# Designing a minibinder against a Dyadobacter DUF86 protein

The target was a DUF86 domain-containing protein from Dyadobacter.

Target sequence: MKNNLGDPERLAHILEAIENIEMFLQNMDFAEFEISKLHLSATERQLEIIGEATASISSDTKLKFPEIEWQPIKRFRNIIAHEYFGVSTQILWGVVRKELPTLKLQIQNAIDHLNR

Starting binder: MSPEARDALEDVLAFARLMHRYSGRSPADVLRALAEGSRRVAEDDGSPEYDEAADYLTRMADEVERRQ

Modelled complex:
Amino acid sequence: MKNNLGDPERLAHILEAIENIEMFLQNMDFAEFEISKLHLSATERQLEIIGEATASISSDTKLKFPEIEWQPIKRFRNIIAHEYFGVSTQILWGVVRKELPTLKLQIQNAIDHLNR
Amino acid sequence: MSPEARDALEDVLAFARLMHRYSGRSPADVLRALAEGSRRVAEDDGSPEYDEAADYLTRMADEVERRQ
Repeated sequence: MKNNLGDPERLAHILEAIENIEMFLQNMDFAEFEISKLHLSATERQLEIIGEATASISSDTKLKFPEIEWQPIKRFRNIIAHEYFGVSTQILWGVVRKELPTLKLQIQNAIDHLNR
Repeated sequence: MSPEARDALEDVLAFARLMHRYSGRSPADVLRALAEGSRRVAEDDGSPEYDEAADYLTRMADEVERRQ
């Protein structure tokens, strides 16, 4: 079991992935997103990165920030990795538009606390 | 149920909540689609825990339809 020495870097990776998604989808609506294989693929990859980094964060850090939904984030990555479940464009859009903004603030807060 | 089957079911149920919330499909349709996907994983990967998950998902879909 790792202690929390690497957790600030893992949190930074999560933040970067969220920011990448925001940049990819800047000024894009759902209709444009739905038909763009490039943006769909790029977004899925960033969501996988988020889940992978989340899985590596120490239990100590997860206990400090219980408002962050650590398990659901990890579980979504597991689903994306299995091609038979068909993560739809609507689900991807919903996650990035409705879930990630809150997660971003929570991750930034965690980074700020760990750097004090 | 084995820890592997429980884990598989929890993964799929977490995704079912997202599908229900964002896809506009009925809860029963979501659960049945996920049961089918789980059976495909079990078959292709040799992962019987996903067949057990599929059985639970099918029963849940049946229950949801009875309430509608």

Every structure and binding outcome described here was computed rather than measured.

## Helices 1 and 2 against the hydrophobic patch

The first mutant combined L18F, S23E, D44E and Y50F. Binder L18 had rested on target F76 and V95, D44 had hydrogen-bonded to target Y84, Y50 had touched target F85, and S23 had no regular partner. In this variant, the predicted hold on the target was weaker. No reliable binding mode emerged, and no single substitution could be blamed.

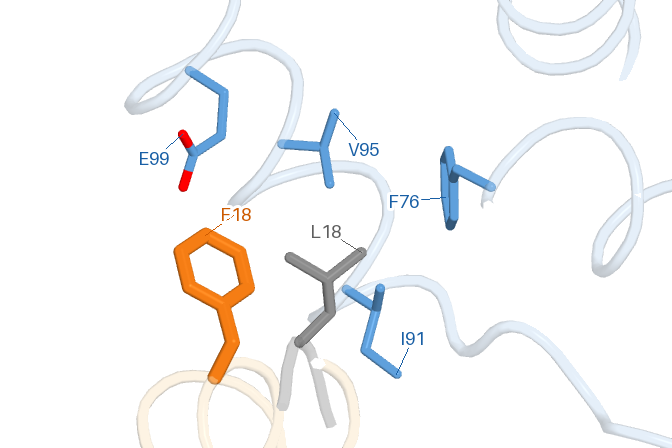
L18F overlaid on the parent's pose near F76, I91, V95 and E99, with the old side chain gray, the new one orange and target residues blue. Only one of the repeated predictions is pictured each time, with dashes for its possible hydrogen bonds; a bond that most other predictions lack is treated as absent in the text.

S23H alone changed the binder serine that lacked a steady contact. Our model suggested that it hindered recognition of the target. The pose became uncertain, and the serine's contacts offered no explanation.

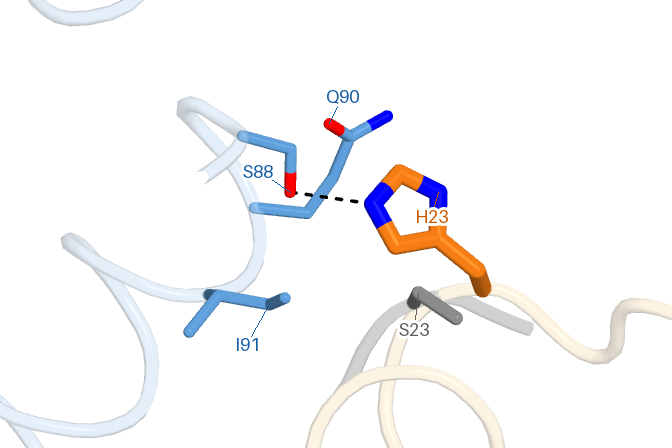
S23H with target S88, Q90 and I91.

V12S replaced a binder valine that lay against target F85. With it in place, the binder was predicted to underperform the parent sequence. No dependable pose remained, probably because a small hydroxyl-bearing side chain covers a phenyl ring poorly.

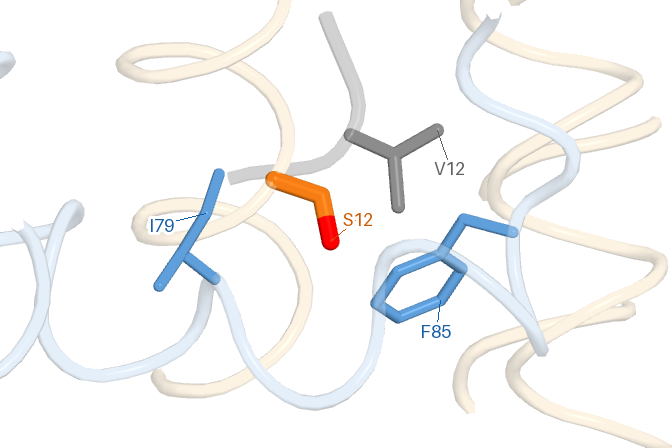
V12S with target I79 and F85.

Y22K exchanged a binder tyrosine that lay across target I91, G94 and K98 and hydrogen-bonded to E99. In the Y22K variant, the computed hold was weaker, with no well-defined complex. Lysine could in principle pair with E99, but it lacks the ring's broad surface and might be repelled by K98.

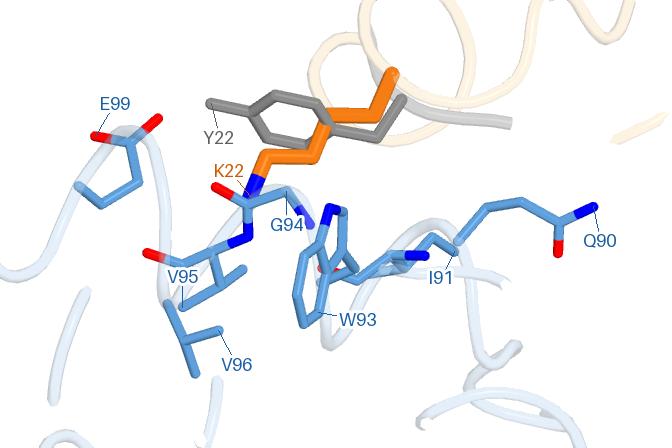
Y22K overlaid on the parent's pose near target I91, G94, V95 and E99.

S38I enlarged a helix 2 serine that only grazed target F85. The model suggested that this impaired recognition, and it could not place the binder with confidence. There may have been too little room for a branched side chain.

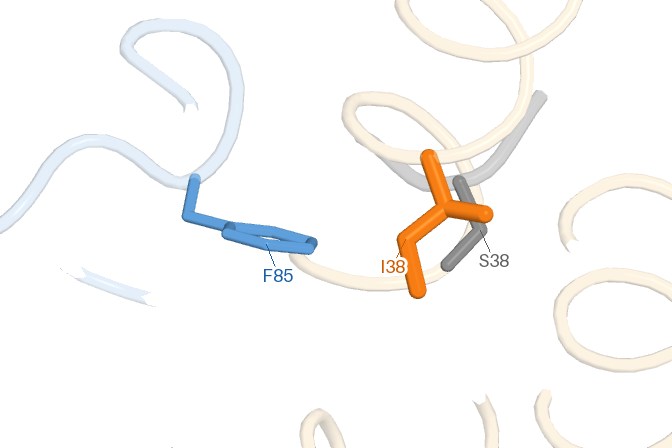
S38I beside target F85.

The next mutant carried F15L, R21K, R40Y and Y50M. Binder F15 had nestled among target F76, I79, F85, V87 and I91, while R21 formed a salt bridge with E99, R40 touched Y84 and Y50 touched F85. With these substitutions, the binder was expected to fall short of the parent sequence. Its placement was unresolved, and the individual effects could not be separated.

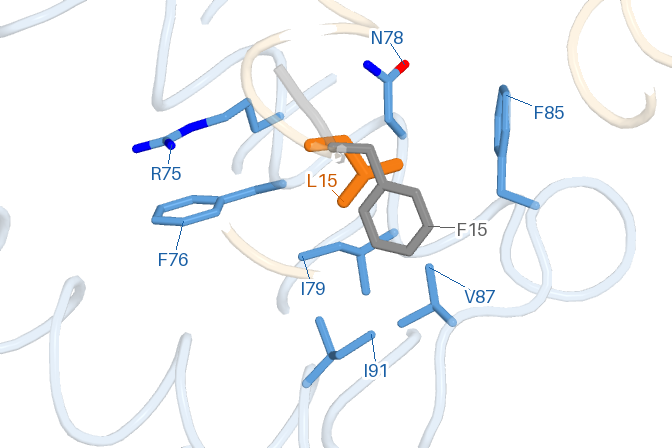
F15L with nearby target residues, including F76, I79, F85, V87 and I91.

F15V, G37I, S38L and Y50Q were then made together. Besides the contacts of binder F15 and Y50, G37 had brushed target Y84 and F85, and S38 had brushed F85. The predicted hold was weaker, and no credible pose was found. Every altered position had bordered F85, so disturbed packing around that ring was a plausible cause.

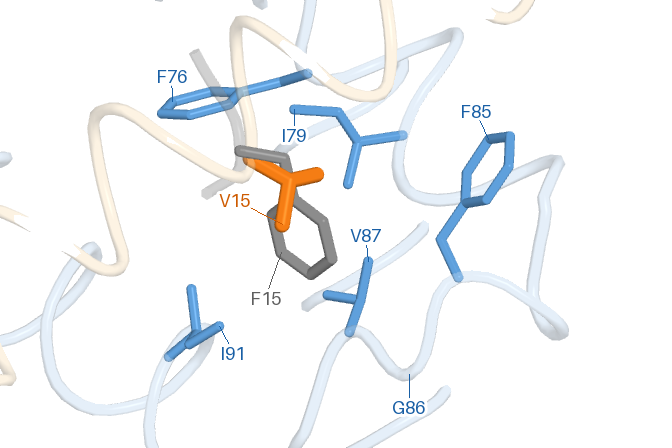
F15V among target F76, I79, F85, V87 and I91.

## The loop around target Y84 and F85

Another mutant joined A5G, M19K, D44N and D45H. Binder A5 had no consistent contact, M19 lay on target I91, D44 hydrogen-bonded to Y84, and D45 skimmed H82. Our model suggested that recognition was essentially unaffected, and the parent sequence was retained. K19 stayed on I91 and added a hydrogen bond to the G86 backbone, N44 preserved the bond to Y84, H45 settled against Y84, and F15 reached G86. These additions brought no net gain, perhaps because glycine at position 5 made the helix less stable.

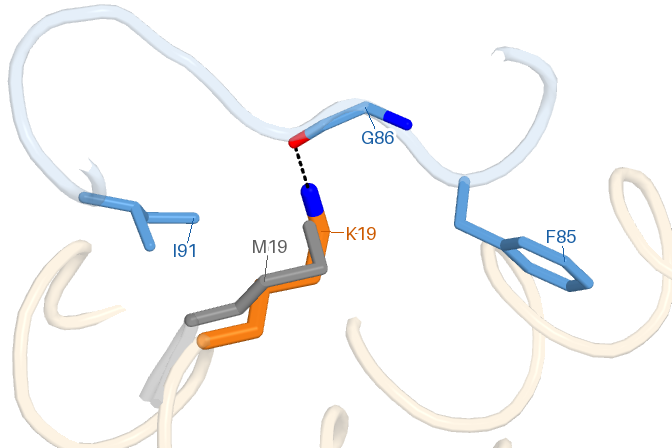
M19K with target F85, G86 and I91.

F15K, Y22S, S38F and D45L altered both binder aromatics that covered target I91, along with the residues grazing F85 and H82. With this set in place, the binder was predicted to underperform the parent sequence. No convincing complex formed. Putting a charge in the hydrophobic patch and removing the tyrosine ring were both likely costs, though neither was isolated here.

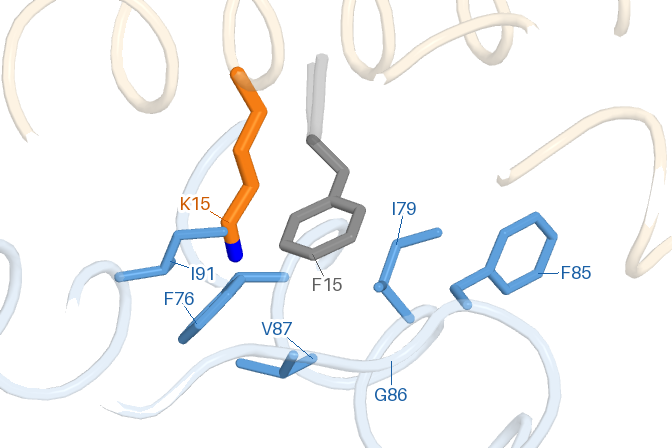
F15K overlaid on the parent's pose near target F76, I79, F85, V87 and I91.

M19K was next paired with R25M. Binder M19 had touched target I91, whereas R25, in a loop, made no lasting contact. In this variant, the predicted hold was stronger, and it became the parent sequence. K19 kept I91 and hydrogen-bonded to the backbone of F85 and G86, while F15 also met G86. Lysine suits such a rim, offering a greasy stem and an amine for exposed carbonyls. However, M19K had also appeared in a neutral mutant, so M25 may have contributed despite having no steady target contact.

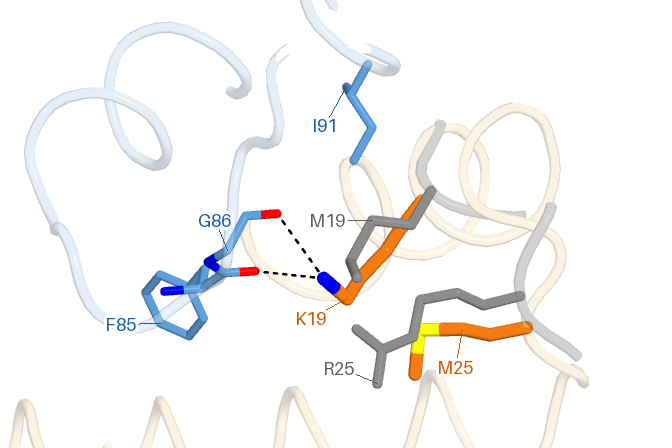
The M19K and R25M mutant, with target F85, G86 and I91 drawn.

A14V, G37A, D45H and M60R followed. Binder A14 had rested on target R75, G37 and D45 had barely reached the target loop, and M60 had no regular partner. The model suggested enhanced recognition, so all four were carried forward. V14 spanned P72 and R75, A37 met F85, H45 lay on Y84, and D11 gained I79, while R60 made no steady contact. F15 lost F76 and G86, and K19 lost its bond to F85. Modest additions of surface probably filled gaps, although the credit could not be divided.

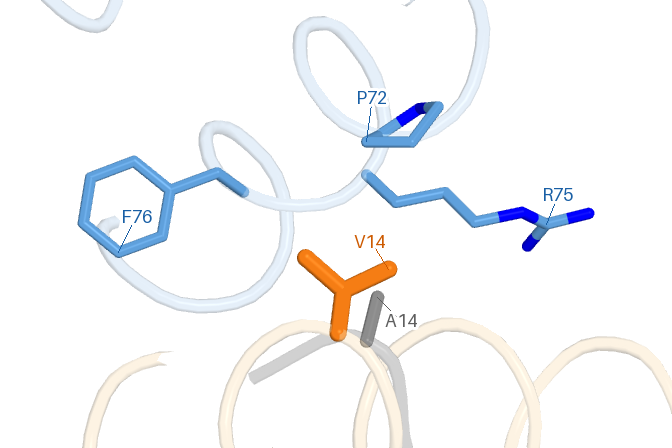
A14V with target P72, R75 and F76.

## Helix 1, from target R75 to E99

D11L replaced a binder aspartate that formed a salt bridge with target R75, hydrogen-bonded to N78 and touched I79. With D11L in place, the binder was predicted to fall far below the parent sequence, and its pose was no longer trustworthy. Leucine can make neither polar interaction, which suggested that the carboxylate had been an anchor.

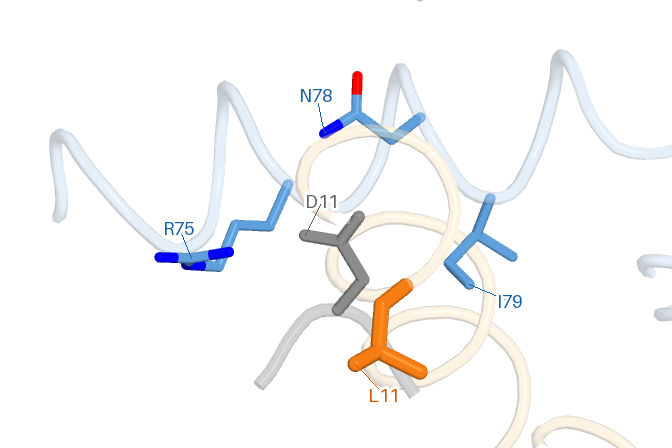
D11L overlaid on the parent's pose near target R75, N78 and I79.

F15L was then tested alone, at a ring that now touched target I79, F85, V87 and I91. In this variant, the computed hold was about the same, and the parent sequence kept F15. Leucine retained I79 and F85, while binder L18 picked up I91. In this background, a sizeable aliphatic side chain apparently sufficed, so the earlier loss in a mutant containing F15L may have come from the accompanying substitutions.

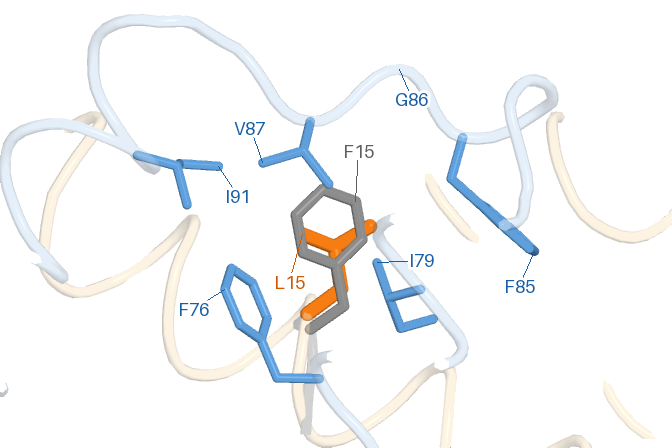
F15L among target F76, I79, F85, V87 and I91.

R21I changed the binder arginine that paired with target E99. Our model suggested that it hindered recognition. Isoleucine found no steady partner, and a new hydrogen bond from binder Y50 to target H82 evidently did not make up for the salt bridge.

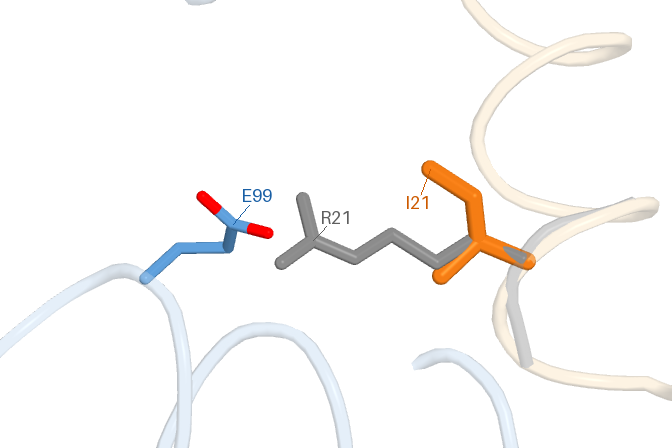
R21I near target E99.

V14W enlarged the binder valine lying on target P72 and R75. With tryptophan in place, the binder was expected to do far worse than the parent sequence. W14 reached F76 as well, and A37 gained Y84, but binder D7 lost a backbone hydrogen bond with R75, E10 lost its packing on R75, and D11 its packing on N78. The indole probably crowded this polar cluster, where alanine and valine had fitted.

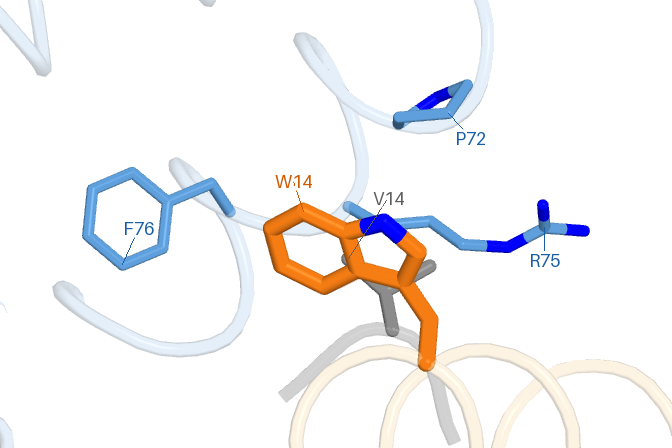
V14W with target P72, R75 and F76.

R21H put a histidine in place of the arginine bridging to target E99. In the R21H variant, the predicted hold was weaker. H21 made no persistent contact. Being shorter and mostly uncharged, histidine presumably shared isoleucine's inability to pair with the glutamate.

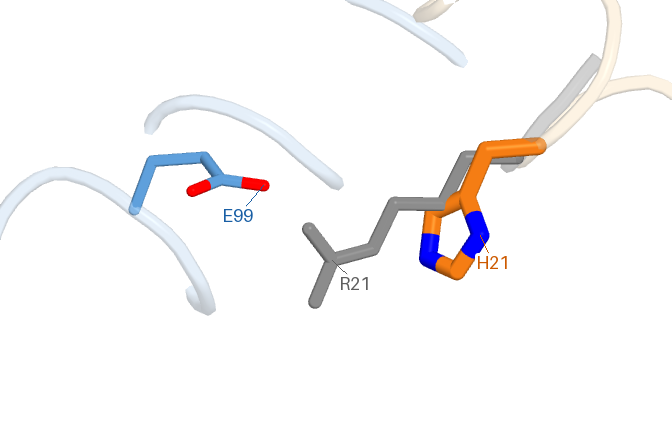
R21H near target E99.

## The loop between helices 2 and 3

S47L replaced a binder loop serine that had no regular target contact. The model suggested that it greatly enhanced recognition, and it was kept. L47 packed against target Y84, as did binder Y50. Meanwhile, R40 left Y84, D44 lost its hydrogen bond to it, and D11 left I79. Covering the tyrosine ring with nonpolar surface seemed to be worth much more than those contacts.

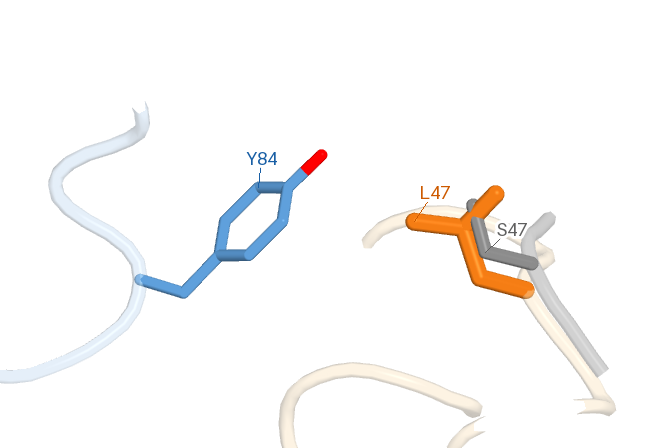
S47L beside target Y84.

## What this target wants from a binder

The best design carried A14V, M19K, R25M, G37A, D45H, S47L and M60R. It was predicted to bind far better than the starting binder, with a confidently modelled interface.

Final binder: MSPEARDALEDVLVFARLKHRYSGMSPADVLRALAEASRRVAEDHGLPEYDEAADYLTRRADEVERRQ

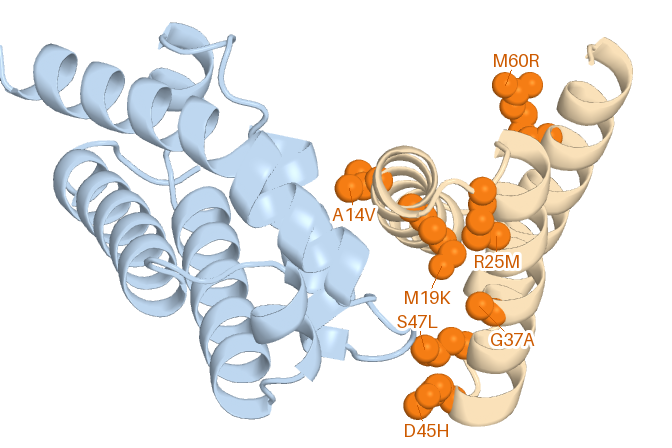
The final complex, with the target pale blue, the binder pale orange and side chains that differ from the start as orange spheres.

The predictions favored a hydrophobic center with charged anchors on either side. At one end, binder D11 should keep its carboxylate for target R75 and N78, supported by D7 and E10. At the other, R21 supplies a long, positive side chain for target E99, and Y22 a ring over I91, G94 and K98. Between them, the favored binder residues were valine at 12 against F85, phenylalanine or leucine at 15 against I79 and F85, and L18 against F76 and V95.

Target Y84 and F85 appeared to reward close nonpolar cover, most clearly from binder L47, alongside V41 and Y50. Binder V14, K19, A37 and H45 also fitted, but arrived only in combinations, and K19 retained just its I91 contact in the final model.

The predictions argued against removing the charge at binder position 11 or 21, putting serine at 12 or lysine at 22, and adding too much bulk at 14 or 38. Serine was also preferred to histidine at 23, for reasons the contacts did not reveal.